User: The target is a ParE toxin from a parDE toxin-antitoxin system of Pseudomonadota: MLLLRKDAEADIRSAFKWYEHQKKGLGRVFIAEIDRVITSVEEQPELYAEVFGSVRRALSRRFPYAVYFVRRDLHVIILGVLHQRRHPAVWQKRF
The starting binder is a nanobody: EVQLVESGGGLVRAGGSLRLSCAASLRPAEFSLYSMGWFRQDPGKEREFVAAIYIVRGKASYPDSVKGRFTISKDNARNAVYLQMNNLKPEDTAVYYCAVLGLLRTDRESADYWGQGTQVTVSS

The predicted pose of the binder on its target:
């Protein structure tokens, strides 16, 4: 079961708006890529290394963004969707 | 805030068809961020999930009770979703609600925003 935290939803919405402002339609391409990464995370979460405690990271191939998540019981919880250049302290304090 | 306006309900004989429409008051760019769906409710019962569509991919999902008979679709230009209901049965009689389910693909069968509902009555 896949769940998005409010922080992750806000991350996605902010990135979408930014890319859409850069070029009409680019936000939709970004969303499709993030959805692809999230689908892979849900299907095979163990393929992604833990980067901070139990938090795992999945990198987007097409955009400089990473998906941060944890597994809890039968759930995959998406904690954040952040630019790869963000300092780790910025997202670590969410956990 | 999102306003949802349903239309297309009515009375139809068993075996017939109806097409429901739902227009959303969203900015056009933001429509593709969401999953939307349809629920139905008999008086005195809980709302029942009927169909969902993940807007960005156009991917639909249905419970077994309507699978093969109902089809959800979208129109990005009109910020609208549709429910095509075929081979209707008396047990499909209900108030049908359009809903915004949440951002992106979600396994939630609950909604952030609801429409006012449209009555569908299937006579035997």
């Amino acid at each position: 079961m896949l769940l998005l935290r409010k922080d992750a939803e806000a991350d996605i919405r902010s990135a979408f708006k930014w890319y859409e402002h850069q070029k009409k339609g680019l936000g939709r391409v970004f969303i499709a890529e993030i959805d692809r990464v999230i689908t892979s995370v849900e299907e095979q979460p163990e393929l992604y290394a833990e980067v901070f405690g139990s938090v795992r990271r999945a990198l987007s191939r097409r955009f400089p963004y990473a998906v941060y998540f944890v597994r809890r019981d039968l759930h995959v919880i998406i904690l954040g969707v952040l630019h790869q250049r963000r300092h780790p302290a910025v997202w670590q304090k969410r956990f | 805030e999102v306003q949802l306006v349903e239309s297309g309900g009515g009375l139809v004989r068993a075996g017939g068809s109806l097409r429901l429409s739902c227009a959303a008051s969203l900015r056009p760019a933001e429509f593709s961020l969401y999953s939307m769906g349809w629920f139905r409710q008999d008086p005195g019962k809980e709302r029942e999930f009927v169909a969902a569509i993940y807007i960005v991919r156009g991917k639909a999902s249905y419970p077994d009770s309507v699978k093969g008979r109902f089809t959800i679709s979208k129109d990005n230009a009109r910020n609208a979703v549709y429910l095509q209901m075929n081979n209707l049965k008396p047990e499909d009689t209900a108030v049908y609600y359009c809903a915004v389910l949440g951002l992106l693909r979600t396994d939630r069968e609950s909604a952030d925003y609801w429409g006012q509902g449209t009555q569908v009555t299937v006579s035997s």
Where do they meet?

Reply: On a helical face of the target, where I12, F16 and I31 form a hydrophobic patch among charged residues such as R13, K17, R28, D35 and E42. All three of the binder's CDR loops touch it. Numbering is sequential along each chain, with no antibody scheme. Structures and binding effects alike are computed, and none has been tested experimentally.

User: Each round mutates the working design, the best binder so far. First is D112E in CDR3, where D112 has no stable target contact. Does it strengthen predicted binding?

Reply: No, predicted binding weakens. The variant cannot be placed reliably on the target, and the contacts offer no explanation.

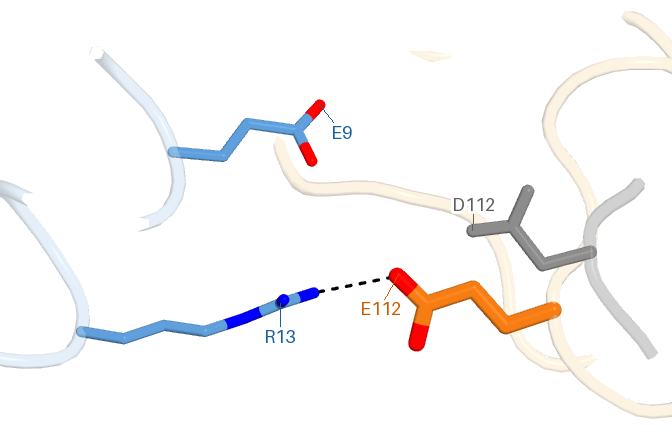
Binder mutation D112E near target E9 and R13, with the old side chain gray, the new one orange and target residues blue. Here and below, any dashes link polar atoms that lie close in one sampled model; only those that persist from model to model count as bonds in the text.

User: R105 in CDR3 forms a salt bridge with target E42. Would one expect R105S to bind less well?

Reply: Yes, weaker binding is expected. Its pose is uncertain, but serine lacks the charge and reach for that bridge.

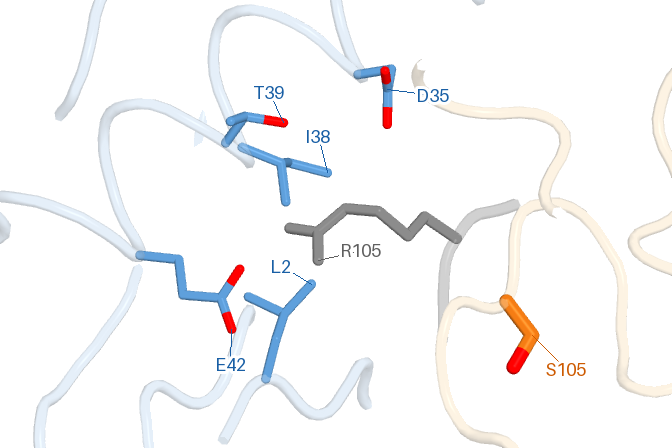
R105S overlaid on the earlier pose, near target D35, I38 and E42.

User: E30 in CDR1 pairs with target K17. Can you tell me whether E30R damages the interface?

Reply: Yes, predicted binding suffers badly. No dependable pose emerges; facing a lysine, the charge reversal probably turns attraction into repulsion.

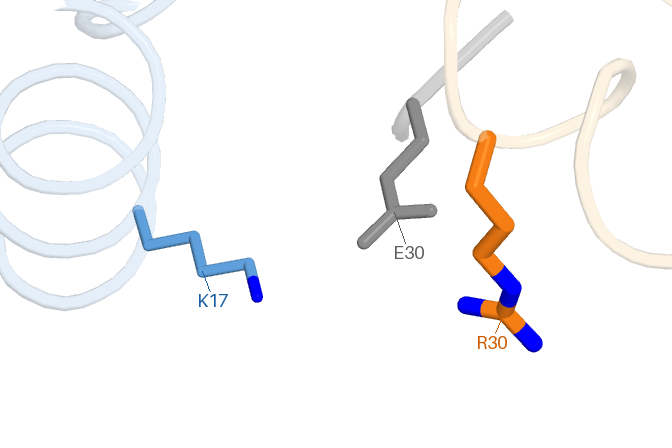
E30R overlaid on the earlier pose, near target K17.

User: Y34 in CDR1 grazes target R13. Does Y34D give stronger binding?

Reply: No, modelled binding weakens, and the pose is unresolved. Aspartate could in principle pair with arginine, but the ring's bulk may matter more.

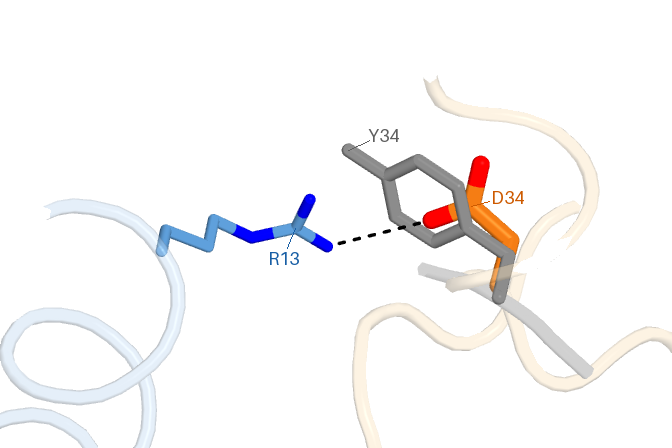
Y34D near target R13.

User: S32 in CDR1 only brushes target F16. Should S32Y bind less well?

Reply: No, comparable binding is expected. The tyrosine rests against target R28 while binder L104 leaves target I31, so gain and loss may cancel. The working design keeps serine.

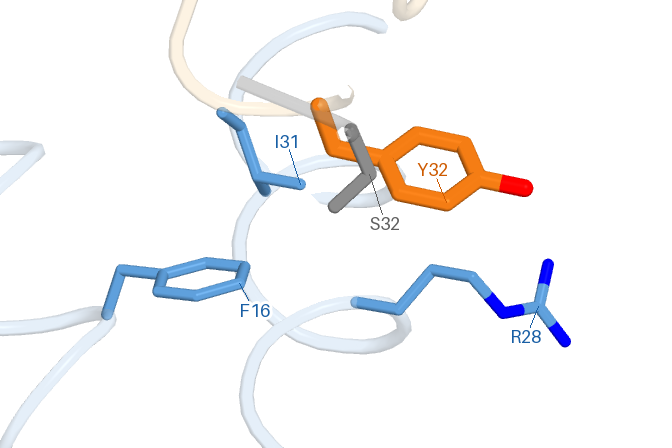
S32Y near target F16, R28 and I31.

User: Next come Y34N, Y54P and L104D together. Y34 grazes target R13, Y54 in CDR2 packs and hydrogen-bonds with target D35, and L104 in CDR3 lies against target I31. Is the interface damaged?

Reply: Yes, predicted binding falls sharply, with no reliable pose. Two rings disappear and a charge replaces a hydrophobic contact, but no single mutation can be blamed.

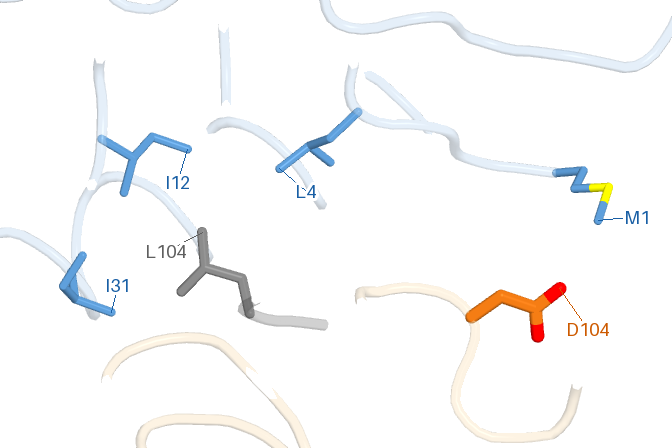
L104D overlaid on the earlier pose, near target L4, I12 and I31.

User: Does R105V, at the arginine bridging to target E42, improve binding?

Reply: No, computed binding weakens and the pose is uncertain. Like serine, valine cannot form the bridge, which suggests the starting design relies on it.

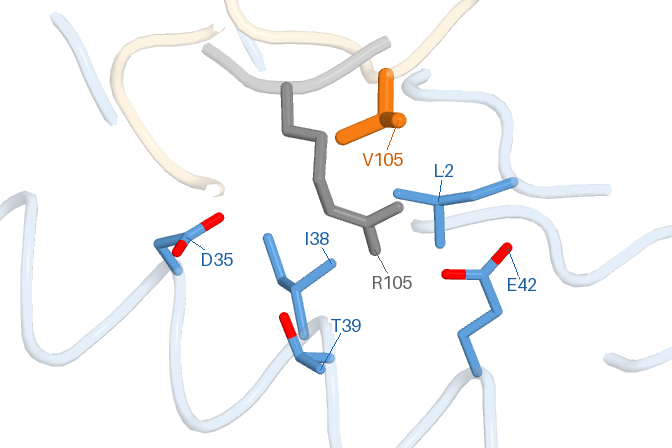
R105V overlaid on the earlier pose, near target D35, I38 and E42.

User: Now S32D, Y54I and D112E. S32 brushes target F16, Y54 packs and hydrogen-bonds with target D35, and D112 has no lasting contact. Would you anticipate weaker binding?

Reply: No, far better binding is predicted, and all three enter the working design. The pose shifts: binder D32 forms a salt bridge with target R28, and binder E112 with target R13, despite the like charge of target E9 nearby. Binder Y34 packs and hydrogen-bonds with that R13, and binder V56 reaches target D35. Binder I54 makes no stable contact, while L104 and R105 lose their partners, target I31 and E42.

Pairing acids with the target's arginines plausibly helps. Yet D112E alone was unfavorable, so the credit belongs to the combination.

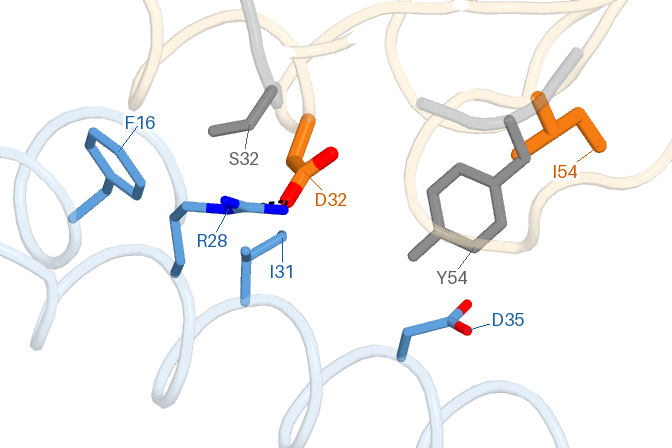
S32D and Y54I near target F16, R28, I31 and D35.

User: With Y34 now packed and hydrogen-bonded against target R13, does Y34S harm the interface?

Reply: Yes, predicted binding suffers greatly. Serine has no stable target contact, binder V56, R57 and L104 lose contacts with target D35, E42 and I38 respectively, and binder K74 approaches the like-charged target R28. The ring probably steadies the wider interface.

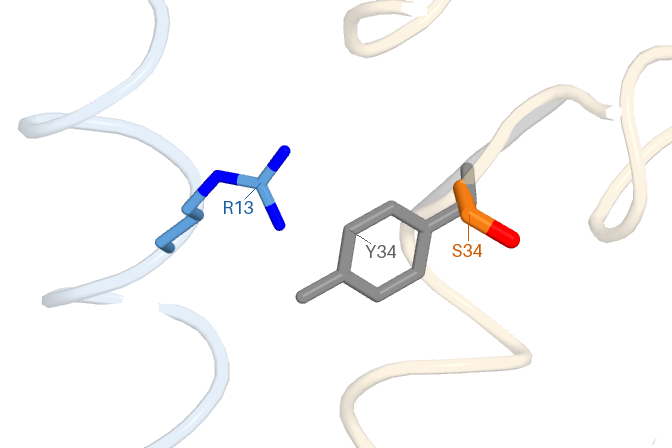
Y34S near target R13.

User: V56 in CDR2 packs against target I31 and D35. Does V56L strengthen binding?

Reply: Yes, stronger binding is predicted, and the working design adopts it. Leucine touches the same residues, and its extra length may fill the space better. Binder Y34 loses its hydrogen bond to target R13, so that bond seems dispensable.

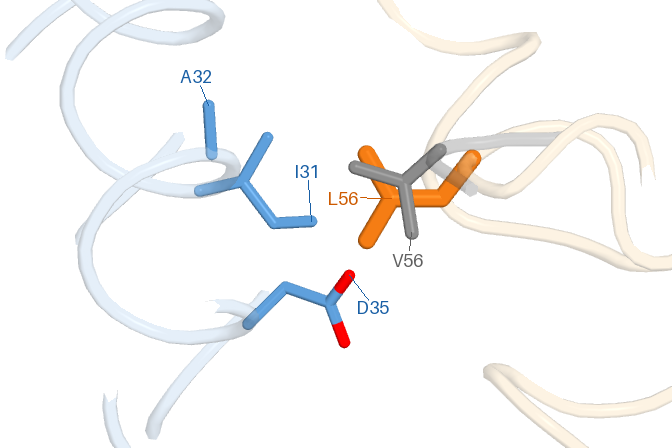
V56L near target I31, A32 and D35.

User: Consider R57Y, L104E and R105L. R57 in CDR2 bridges to target D35 and E42 and hydrogen-bonds to T39. L104 skims target L2, L4, D35 and I38, and R105 skims L4. Is weaker binding expected?

Reply: Yes, much weaker binding is expected, with no trustworthy pose. Removing two arginines and adding an acid probably suits this acidic stretch poorly, though the effects cannot be separated.

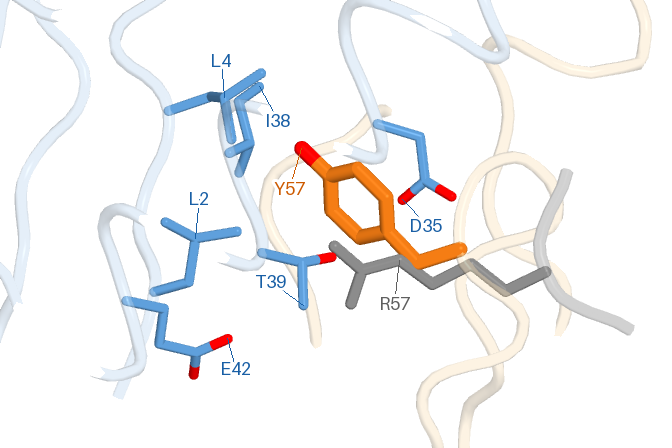
R57Y near target D35, T39 and E42.

User: What about D32K, L33E and R57S? D32 pairs with target R28. L33 in CDR1 packs on target R13 and F16, its backbone hydrogen-bonding to R13, and R57 holds target D35, T39 and E42. Does the interface suffer?

Reply: Yes, modelled binding drops steeply. The pose moves, and binder K32 and S57 find no stable partners. Binder E33 keeps the backbone bond and bridges to target R13, but binder Y34 and E112 lose that arginine. The new bridge and some new packing apparently cannot offset the combined losses.

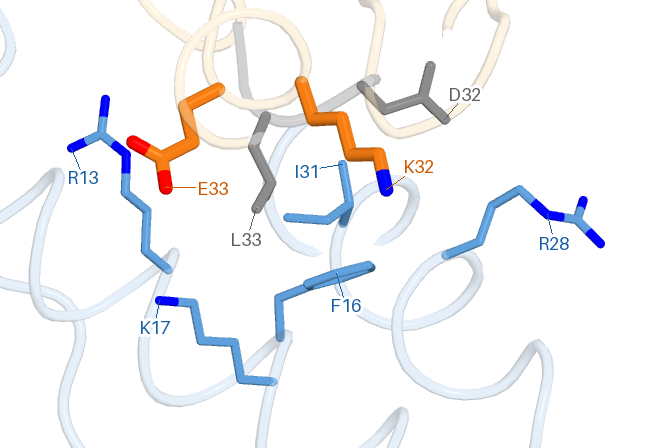
L33E and D32K near target R13, F16 and R28.

User: Does L33F alone, at the leucine on target R13 and F16, improve binding?

Reply: No, predicted binding weakens. The ring packs against target I12, R13 and I31, giving up F16 and the backbone hydrogen bond. Leucine's shape seems to fit better.

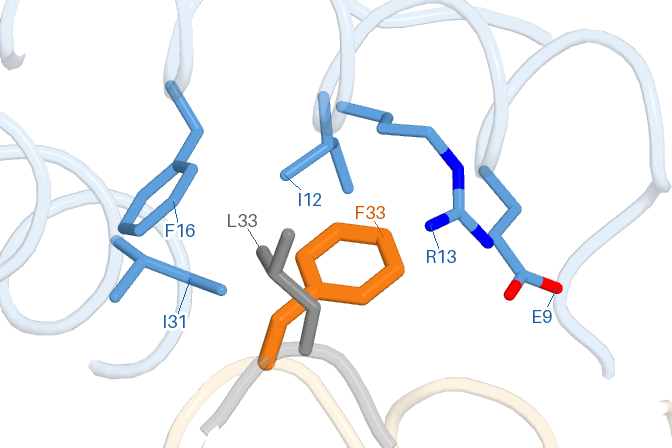
L33F near target I12, R13, F16 and I31.

User: L104 lightly touches target L2, L4, D35 and I38. Should L104I bind less well?

Reply: Yes, weaker binding is anticipated. Isoleucine settles against the target's strand residues L2 and L4, but binder R57 loses its hydrogen bond to target T39, and binder L103 leaves target I31. Branching near the backbone may disturb these neighbors.

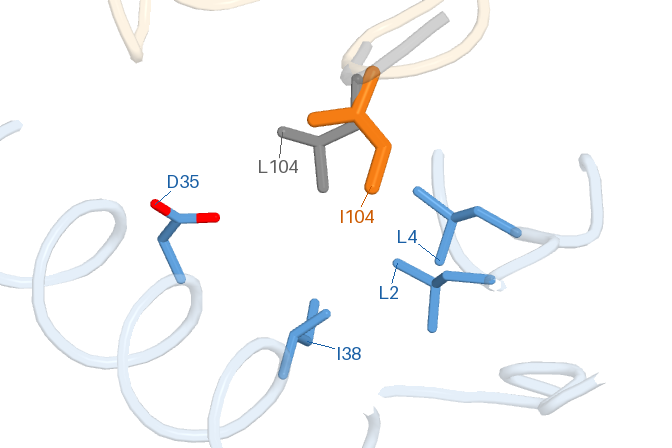
L104I near target L2, L4, D35 and I38.

User: Next are D32E, Y34P and L56I. D32 pairs with target R28, Y34 packs on target R13, and L56 on target I31 and D35. Do they damage the interface?

Reply: Yes, predicted binding suffers heavily. Binder E32 keeps the bridge, but P34 hardly reaches target R13 and I56 retains only target I31. Binder L33 loses its backbone bond, and E112 switches from target R13 to K6. A loosened hold on R13 may contribute, though no mutation is isolated.

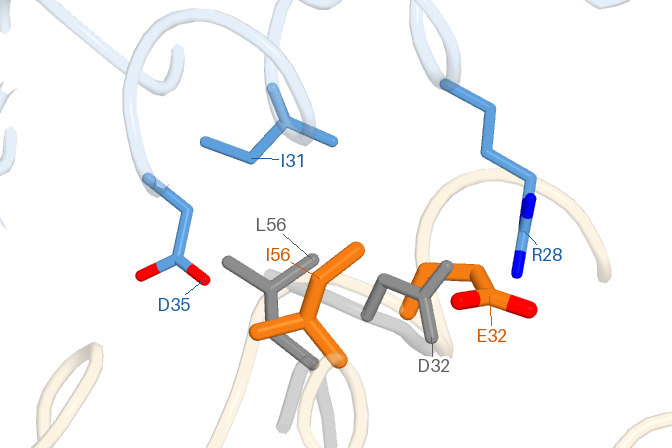
L56I and D32E near target R28, I31 and D35.

User: Does L104Y, at the leucine skimming target L2, L4, D35 and I38, strengthen binding?

Reply: Yes, stronger binding is predicted, and it joins the working design. Tyrosine packs against all of them and hydrogen-bonds to target D35. It probably spans the gap between strand and helix better, outweighing the loss of binder L33's backbone bond and binder L103's contact with target I31.

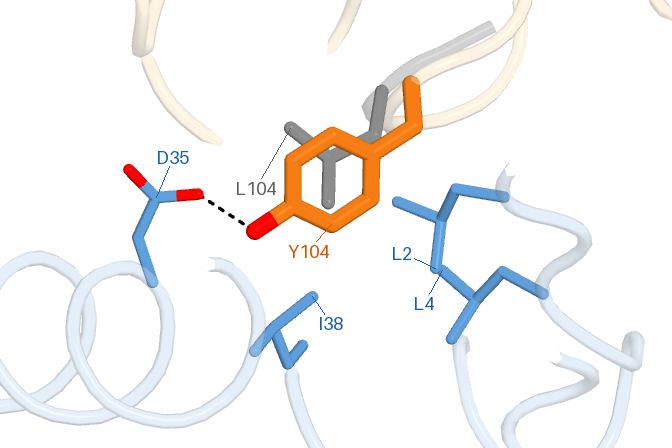
L104Y near target L2, L4, D35 and I38.

User: Would Y104K, replacing that packed, hydrogen-bonded ring, be expected to bind less well?

Reply: Yes, far weaker binding is expected. Lysine bridges to target D35 but otherwise packs only on target L2, and binder R57 loses its bridge to target E42. Charge appears a poor substitute for broad packing.

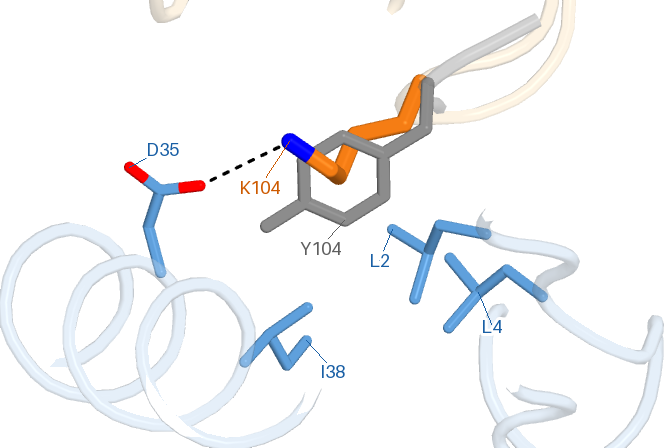
Y104K near target L2, L4, D35 and I38.

User: Binder S35 in CDR1 has no stable target contact. Does S35T hurt?

Reply: No, predicted binding holds about level. Threonine makes no lasting contact either, which probably explains it. Serine stays.

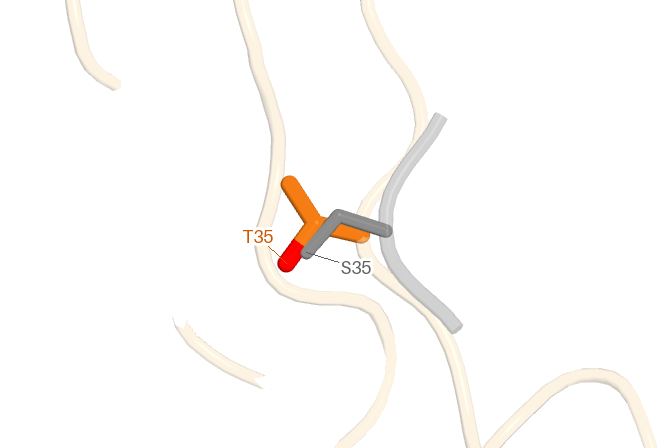
S35T, with no target residue close enough to draw.

User: Now Y34W, L56F and Y104F. Y34 packs on target R13, L56 on target I31 and D35, and Y104 on target L2, L4, D35 and I38, hydrogen-bonding to D35. Does binding strengthen?

Reply: No, computed binding weakens. Binder W34 stays on target R13, and F56 adds target R28 and A32. Binder F104 gains target I31 but loses L2 and the hydrogen bond, while binder E112 loses its bridge to target R13. Those polar losses may outweigh the contacts gained, though the cause is not isolated.

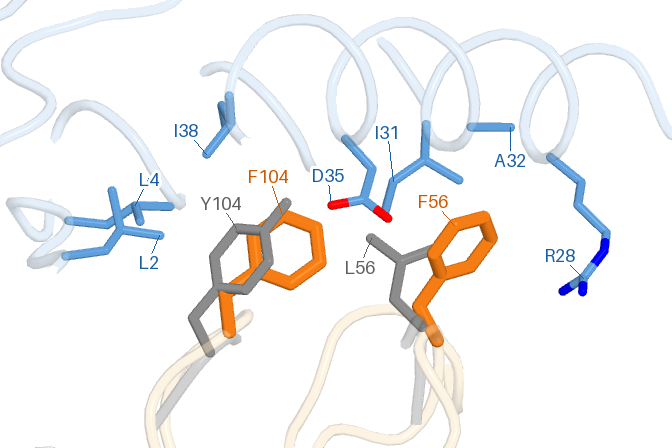
Y104F and L56F near target L4, R28, I31, D35 and I38.

User: Which design comes out best?

Reply: The one carrying S32D, Y54I, V56L, L104Y and D112E. Its interface is confidently modelled, and it is predicted to bind far better than the start: EVQLVESGGGLVRAGGSLRLSCAASLRPAEFDLYSMGWFRQDPGKEREFVAAIIILRGKASYPDSVKGRFTISKDNARNAVYLQMNNLKPEDTAVYYCAVLGLYRTDRESAEYWGQGTQVTVSS

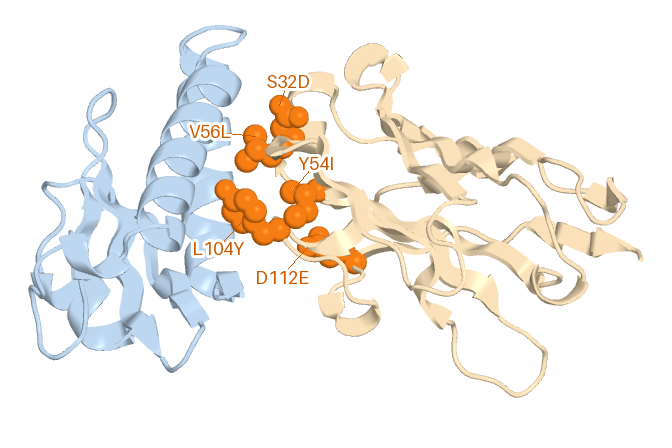
The final complex, with the target pale blue, the binder pale orange and side chains that differ from the start as orange spheres.

User: What does this target want from a binder?

Reply: The predictions favor a closely fitted hydrophobic center. Binder L33 covers target R13, F16 and I31, L56 covers target I31 and D35, and L103 lies against target L4, E9 and I12. At binder position 104 they favor tyrosine, which packs between strand and helix while hydrogen-bonding to target D35, and at 34 a ring against target R13.

Around that center they favor complementary charge: binder R57 facing target D35 and E42, and binder E112 facing target R13. The evidence for both comes from contacts and combined mutations. Binder D32 is less certain, since its bridge to target R28 is not among the final model's main contacts.

They disfavor small residues at binder position 34, arginine at 30, phenylalanine at 33, and isoleucine or lysine at 104. A new salt bridge or a bigger ring is not enough in itself, especially when the contacts around it give way.